Designing a minibinder against 5-formyltetrahydrofolate cyclo-ligase

The binder covers a patch of loops, strand residues and a short helix on 5-formyltetrahydrofolate cyclo-ligase from Bacillota, where acidic and polar side chains lie among nonpolar ones. Every structure and binding outcome here is a computer prediction, not a measurement.

Target sequence: MIEKRNALTYREVQNLSEEIFKNFLNSDLTMYESYMVYMPIKNETDTYLLIDYLLNTGKQVSVPYIDKKNKLVPVLIEKNTVYKKDTFGINIPEQIQIVSPDLLDVIFVPGVAFDISGNRVGYGRGYYDAFLKDLHCITCAWCYDFQIIDKIPDVSPADVRIKRFL

Starting binder, 77 residues: MFEHLSKAERAVLFREFKREYNAVTPLIREYADMREFVEEHPEESGATPEEAAVIDEIYFALKAIGRALHRLIVAVQ

Predicted complex (target, then binder):
């Protein structure tokens, strides 16, 4: 899975990400007001078209931030946000304005692989599983089609399933 | 809007908006729990479609208030 993602060219990443974005535009997910969107690294599915669209249509947009206690929290971004890179090379806002997770309507979730039942293989730190555990919002995979497989083996009962695919 | 206020005046407003924000977010959670219960256990809940719609209406209204308060907190800082 990671090898297949790493083999994508820059143009392939952009073209596939545009298709996912078009699917989002044709979905009922556009009608909500508060979104959390991951910031892509390496050959992850690109989210910048999504972020730009959400900000330009007046939505509340948050990005994941790992705090000093190693917990994922949503942090507000705006059109004029100034970014810096964290220790993992991820763009984070210089000014941290935490948004209550209870305000979120839709969370776009990254991963290495997903199955059709909503199970997810993440990057092994459990940040999203802990974050999503008690939330009621819509969770949506933002991933390439080839990252969706029939079944992920050895799923832990503690793992949180995602609700939507594009 | 807040730029011509003193630092002390802005600090008072920040505290007030933060207090209201912290009061609203538990209510959002309570209505989220009710919505989930009605959706997942419609027979046990006994909610009519009209009652379920009112719960939804309040839930989304509280979220709108929470977003507006968050915007005020950001603006006053």
């Amino acid at each position: 899975m990671i090898e297949k993602r790493n083999a994508l060219t820059y143009r392939e990443v952009q073209n596939l990400s545009e298709e996912i974005f078009k699917n989002f535009l044709n979905s009922d997910l556009t009608m909500y007001e508060s979104y959390m969107v991951y910031m892509p690294i390496k050959n992850e599915t690109d989210t910048y078209l999504l972020i730009d669209y959400l900000l330009n249509t007046g939505k509340q947009v948050s990005v994941p931030y790992i705090d000093k206690k190693n917990k994922l929290v949503p942090v507000l971004i705006e059109k004029n946000t100034v970014y810096k890179k964290d220790t993992f090379g991820i763009n984070i806002p210089e000014q941290i304005q935490i948004v209550s997770p209870d305000l979120l309507d839709v969370i776009f979730v990254p991963g290495v692989a997903f199955d059709i039942s909503g199970n997810r293989v993440g990057y092994g730190r459990g940040y999203y599983d802990a974050f999503l555990k008690d939330l009621h919002c819509i969770t949506c995979a933002w991933c390439y089609d080839f990252q969706i497989i029939d079944k992920i083996p050895d799923v832990s009962p503690a793992d949180v399933r995602i609700k939507r695919f594009l | 809007m807040f730029e011509h206020l003193s630092k002390a005046e802005r600090a008072v407003l920040f505290r007030e908006f933060k207090r209201e924000y912290n009061a609203v977010t538990p209510l959002i959670r309570e209505y989220a729990d009710m919505r989930e219960f009605v959706e997942e256990h419609p027979e046990e809940s006994g909610a009519t479609p009209e009652e379920a719609a009112v719960i939804d209406e309040i839930y989304f209204a509280l979220k709108a208030i929470g977003r507006a308060l968050h915007r005020l907190i950001v603006a006053v800082q």

The binder's first helix runs past target S100, D102 and H136. Its second reaches target E33, Q60, L76, Q97 to V99 and L103 to D105. Each step makes three replacements in the parent, the best design so far, and is compared with it. Residues belong to the binder unless assigned to the target.

1. A32->F, D33->I and Q77->R together rank far lower than the parent, the starting design. A32 rests against target H136, D33 hydrogen-bonds to it, and Q77, at the chain's end, hydrogen-bonds to target Q97. The variant cannot be placed reliably, so its contacts are unknown. Crowding and lost polar bonds are possible causes.

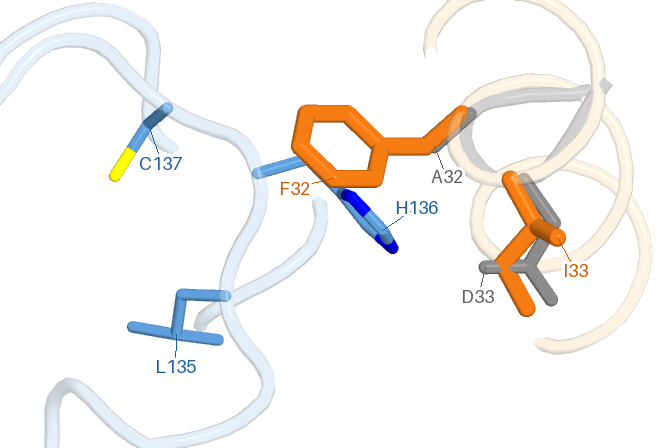
A32->F and D33->I, overlaid on the parent's pose near target L135, H136 and C137, with old side chains gray, new ones orange and target residues blue. Each close-up shows one of several predicted models, with close polar atoms joined by dashes; the text follows the consensus of the predictions, so the two can differ.

2. With Y21->M, E36->F and K63->R, the design is predicted to bind much worse, and its position is uncertain. Methionine and phenylalanine cannot reproduce the hydrogen bonds from Y21 to the backbone of target S100 and from E36 to target H136. Arginine keeps the charge with which K63 pairs with target D105, but has a broader tip.

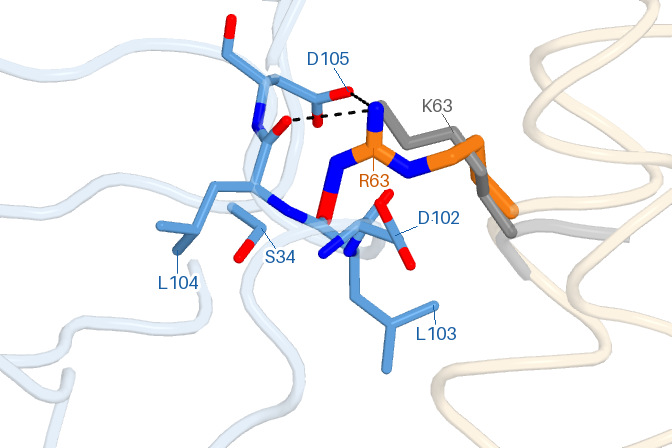
K63->R beside target D102, L103, L104 and D105.

3. A32->G, E36->D and H70->F score above the parent. On the second helix, H70 touches target L76 and V99 and hydrogen-bonds to the backbone of target I98. Phenylalanine gives up that bond but lies against all three, plus target Q97, which plausibly suits this largely nonpolar spot. G32 and D33 gain backbone hydrogen bonds to target H136, while D36 keeps the contacts of E36. Either region could supply the gain, and this variant becomes the parent.

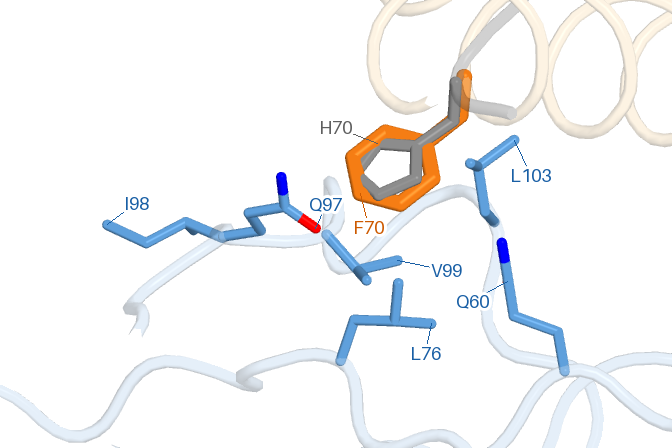
H70->F among target L76, Q97, I98 and V99.

4. I28->S, D36->T and Y59->Q are expected to reduce affinity. Serine stays against target D102, as isoleucine did, and adds a hydrogen bond to its backbone. T36 still hydrogen-bonds to target H136 but no longer nestles against it, and Q59 loses the faint contact Y59 made there. The extra bond may not repay the looser fit.

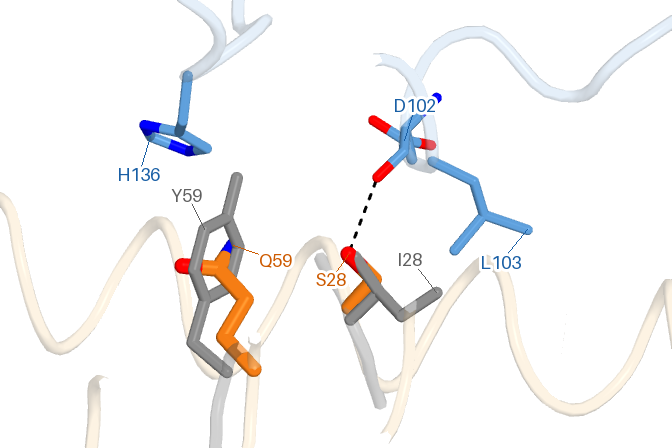
I28->S and Y59->Q with target D102, L103 and H136.

5. The combination Y21->H, I28->K and Y59->I ranks far below the parent and yields no dependable model of the complex. Histidine may be too short to bond with the backbone of target S100 as tyrosine does. Lysine might seem a natural partner for target D102, but no such pairing can be confirmed.

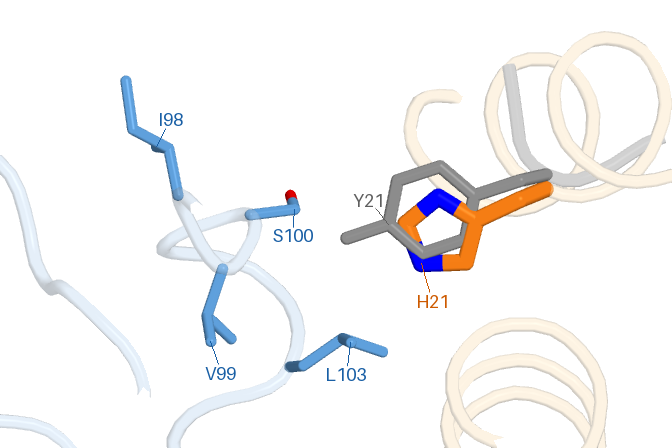
Y21->H, overlaid on the parent's pose near target V99, S100 and L103.

6. Predicted binding is much worse after I28->V, R29->W and Q77->A. V28 keeps its contact with target D102. W29 spreads toward target D134 and H136 but forfeits arginine's salt bridge to target D102, and A77 drops the bond to target Q97. G32 and D33 each lose a hydrogen bond to target H136, perhaps disturbed by the bulky ring. A new salt bridge from R67 to target D105 does not rescue the design.

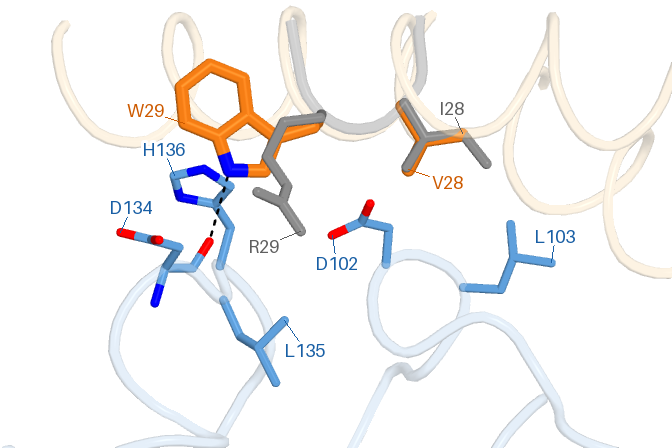
R29->W and I28->V near target D102, D134 and H136.

7. R10->K, T25->L and F37->Y are expected to enhance affinity, and all three carry forward. On the first helix, T25 only grazes target S100 and D102, whereas the larger leucine settles against target S100. Positions 10 and 37 make no lasting target contact before or after. Leucine is the likeliest contributor, though Y21 loses its packing against target S100 and D33 its backbone bond to target H136.

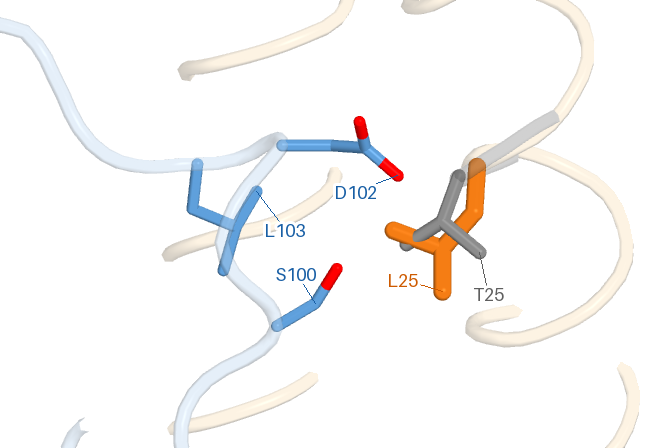
T25->L beside target S100, D102 and L103.

8. The variant with R29->H, D33->E and K63->F scores far below the new parent, with no clear binding arrangement. It lengthens the side chain bonded to target H136 and removes the positive charges facing target D102 and D105. Leaving both acids without their partners is a plausible cause.

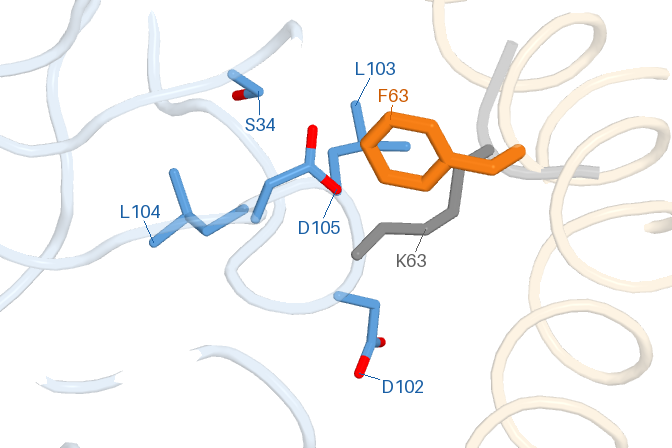
K63->F, overlaid on the parent's pose near target L103, L104 and D105.

9. D33->E, K63->D and V74->I also rank far lower, again without a trustworthy pose. Aspartate at 63 would turn attraction to target D105 into repulsion, while V74 only brushes target L76 and Q97 to begin with. D33->E is shared with step 8, so the blame cannot be pinned on position 63.

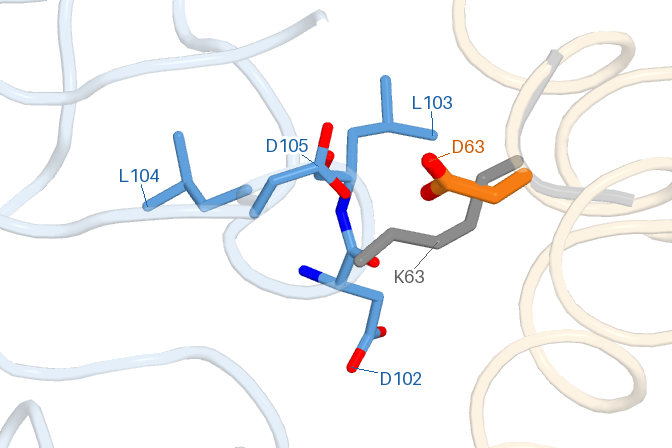
K63->D, overlaid on the parent's pose near target D102, L104 and D105.

10. D33->A, R67->Y and Q77->A are predicted to bind much worse. Alanine at 33 cannot keep the side-chain hydrogen bond to target H136 and scarcely reaches it, and G32 loses its bond too. Y67 retains contact with target Q60 but trades target E33 for target L103. A77 lets go of target Q97. Polar contacts thus disappear at both ends of the site.

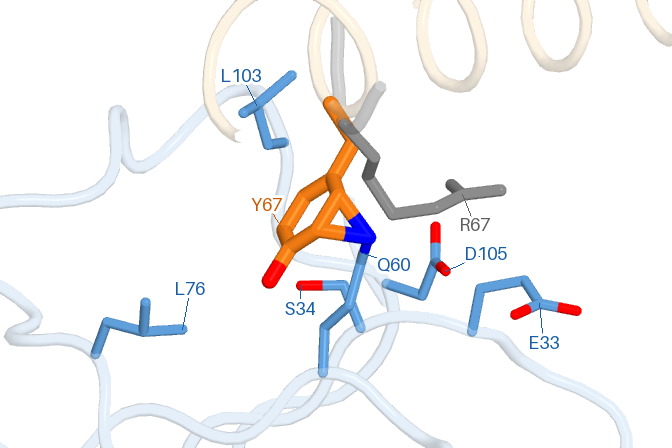
R67->Y among target E33, Q60 and L103.

11. R29->F, D33->K and D36->E score below the parent. F29 and K33 still touch target D102 and H136 respectively, but the salt bridge and hydrogen bond are gone, as is the G32 backbone bond. The longer E36 holds on to target H136 and adds a salt bridge to target K163, apparently too little compensation.

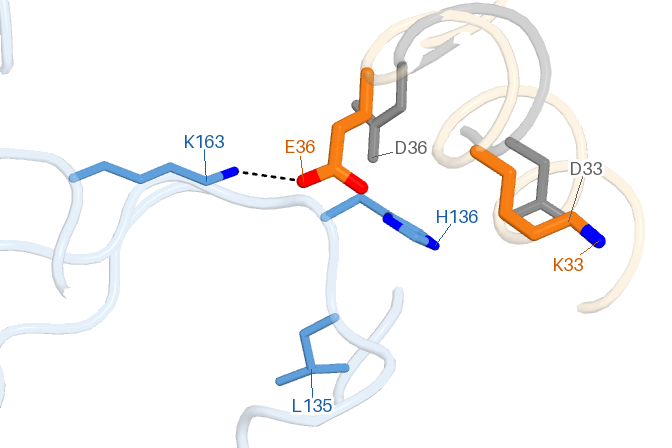
D36->E and D33->K near target H136 and K163.

12. A large drop in affinity is expected from R35->Q, R67->Y and F70->I. Q35 loses a marginal contact with target H136. Y67 gains contacts, including hydrogen bonds to target D105 and the backbone of target L103. I70, however, only skims the patch that phenylalanine covered, suggesting that new bonds nearby do not replace the ring's packing. R29 and D33 also fit less closely.

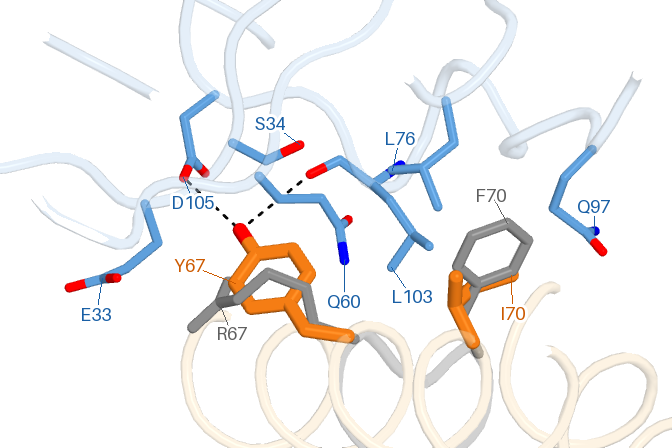
R67->Y and F70->I near target Q60, L76, L103 and D105.

13. Y21->A, F60->A and F70->I rank much lower, and the binder finds no convincing position. Three aromatic rings go at once: Y21 beside target S100 and L103, F60 against target Y32, and F70 against target L76 and its neighbours. The smaller side chains probably leave gaps.

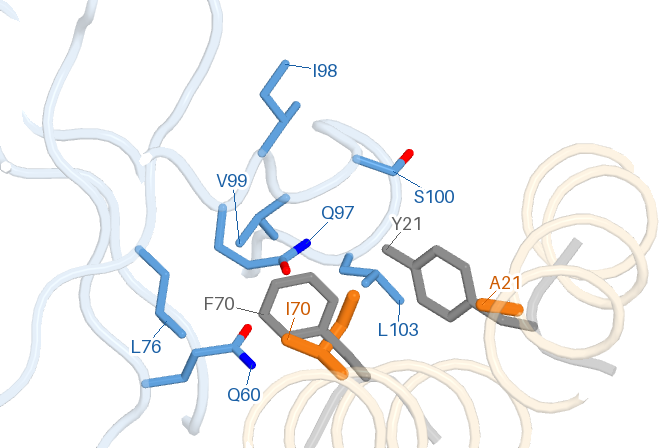
F70->I and Y21->A near target L76, V99, S100 and L103.

14. With D36->N, F60->W and F70->N, the design scores far below the parent. Neutral N36 loses the hydrogen bond to target H136, as does G32. W60 keeps target Y32 and also reaches target D105. Small, polar N70 leaves phenylalanine's patch and touches only target L103, which likely costs more than the larger ring at 60 adds.

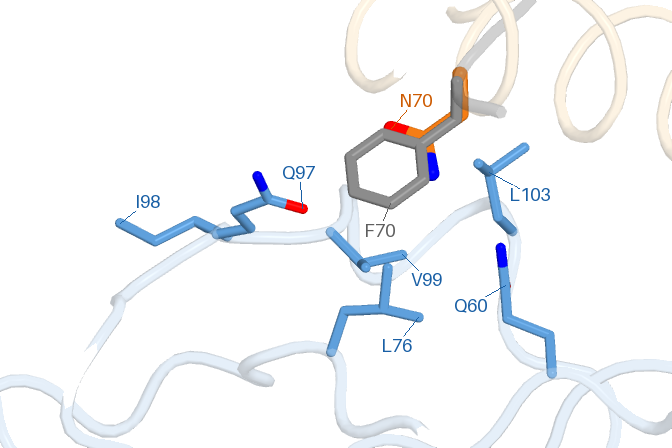
F70->N with target L76, I98, V99 and L103.

15. P26->E, A52->K and V54->R are predicted to bind better, and this variant takes over as parent. None of these positions holds a steady target contact before or after, though L25 now also reaches target L103. Contacts hardly explain the result. Removing a proline may steady the first helix, but that is conjecture.

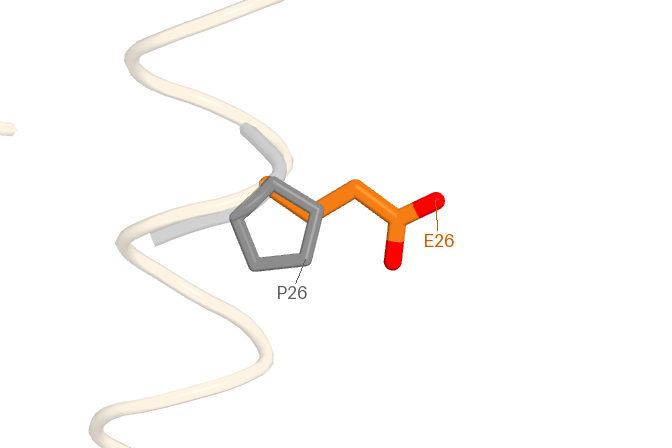
P26->E, with no target residue close enough to be drawn.

16. R29->L, R67->I and F70->Y rank far lower and leave the complex unresolved. Nonpolar side chains replace the arginines facing target D102 and E33, while tyrosine would bring a hydroxyl into the largely nonpolar patch around F70. Any of these could be responsible.

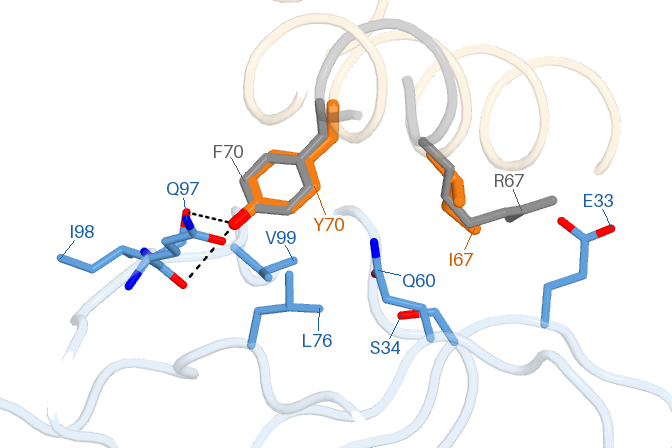
F70->Y and R67->I near target E33, Q60, L76 and V99.

17. G32->T, D33->Y and F60->L are expected to reduce affinity. T32 touches target H136 but lacks glycine's backbone bond, perhaps because a side chain prevents so close an approach. Y33 loses hold of target H136, and L60 no longer reaches target Y32. The parent stays.

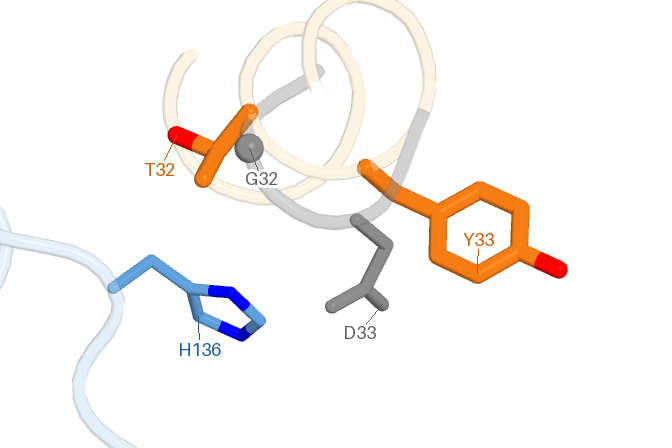
G32->T and D33->Y beside target H136.

The best design comes from step 15 and carries the replacements of steps 3, 7 and 15. It ranks far above the start, with a confidently predicted interface.

Its sequence: MFEHLSKAEKAVLFREFKREYNAVLELIREYGDMRDYVEEHPEESGATPEEKARIDEIYFALKAIGRALFRLIVAVQ

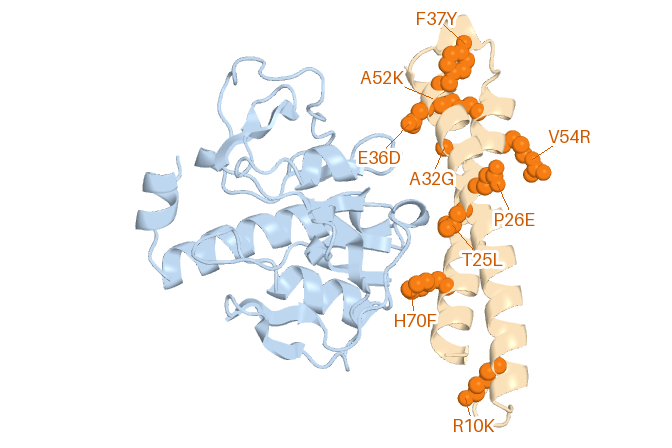
The final complex, with the target pale blue, the binder pale orange and side chains that differ from the start as orange spheres.

Since replacements always come in threes, preferences at single positions are inferences. The predictions favor phenylalanine at 70 against target L76 and Q97 to V99, tyrosine at 21 and leucine at 25 beside target S100 and L103, and phenylalanine at 60 against target Y32. Around target H136, they favor glycine at 32 and short acidic side chains at 33 and 36.

They also favor keeping positive charges toward the target's acids: R29, beside nonpolar I28, at target D102, K63 at target D105, and R67 near target E33 and Q60. V74 and Q77 complete the edge at target Q97. The predictions argue against shrinking the aromatic side chains, adding bulk at 32 or 33, and trading established salt bridges for extra contacts elsewhere.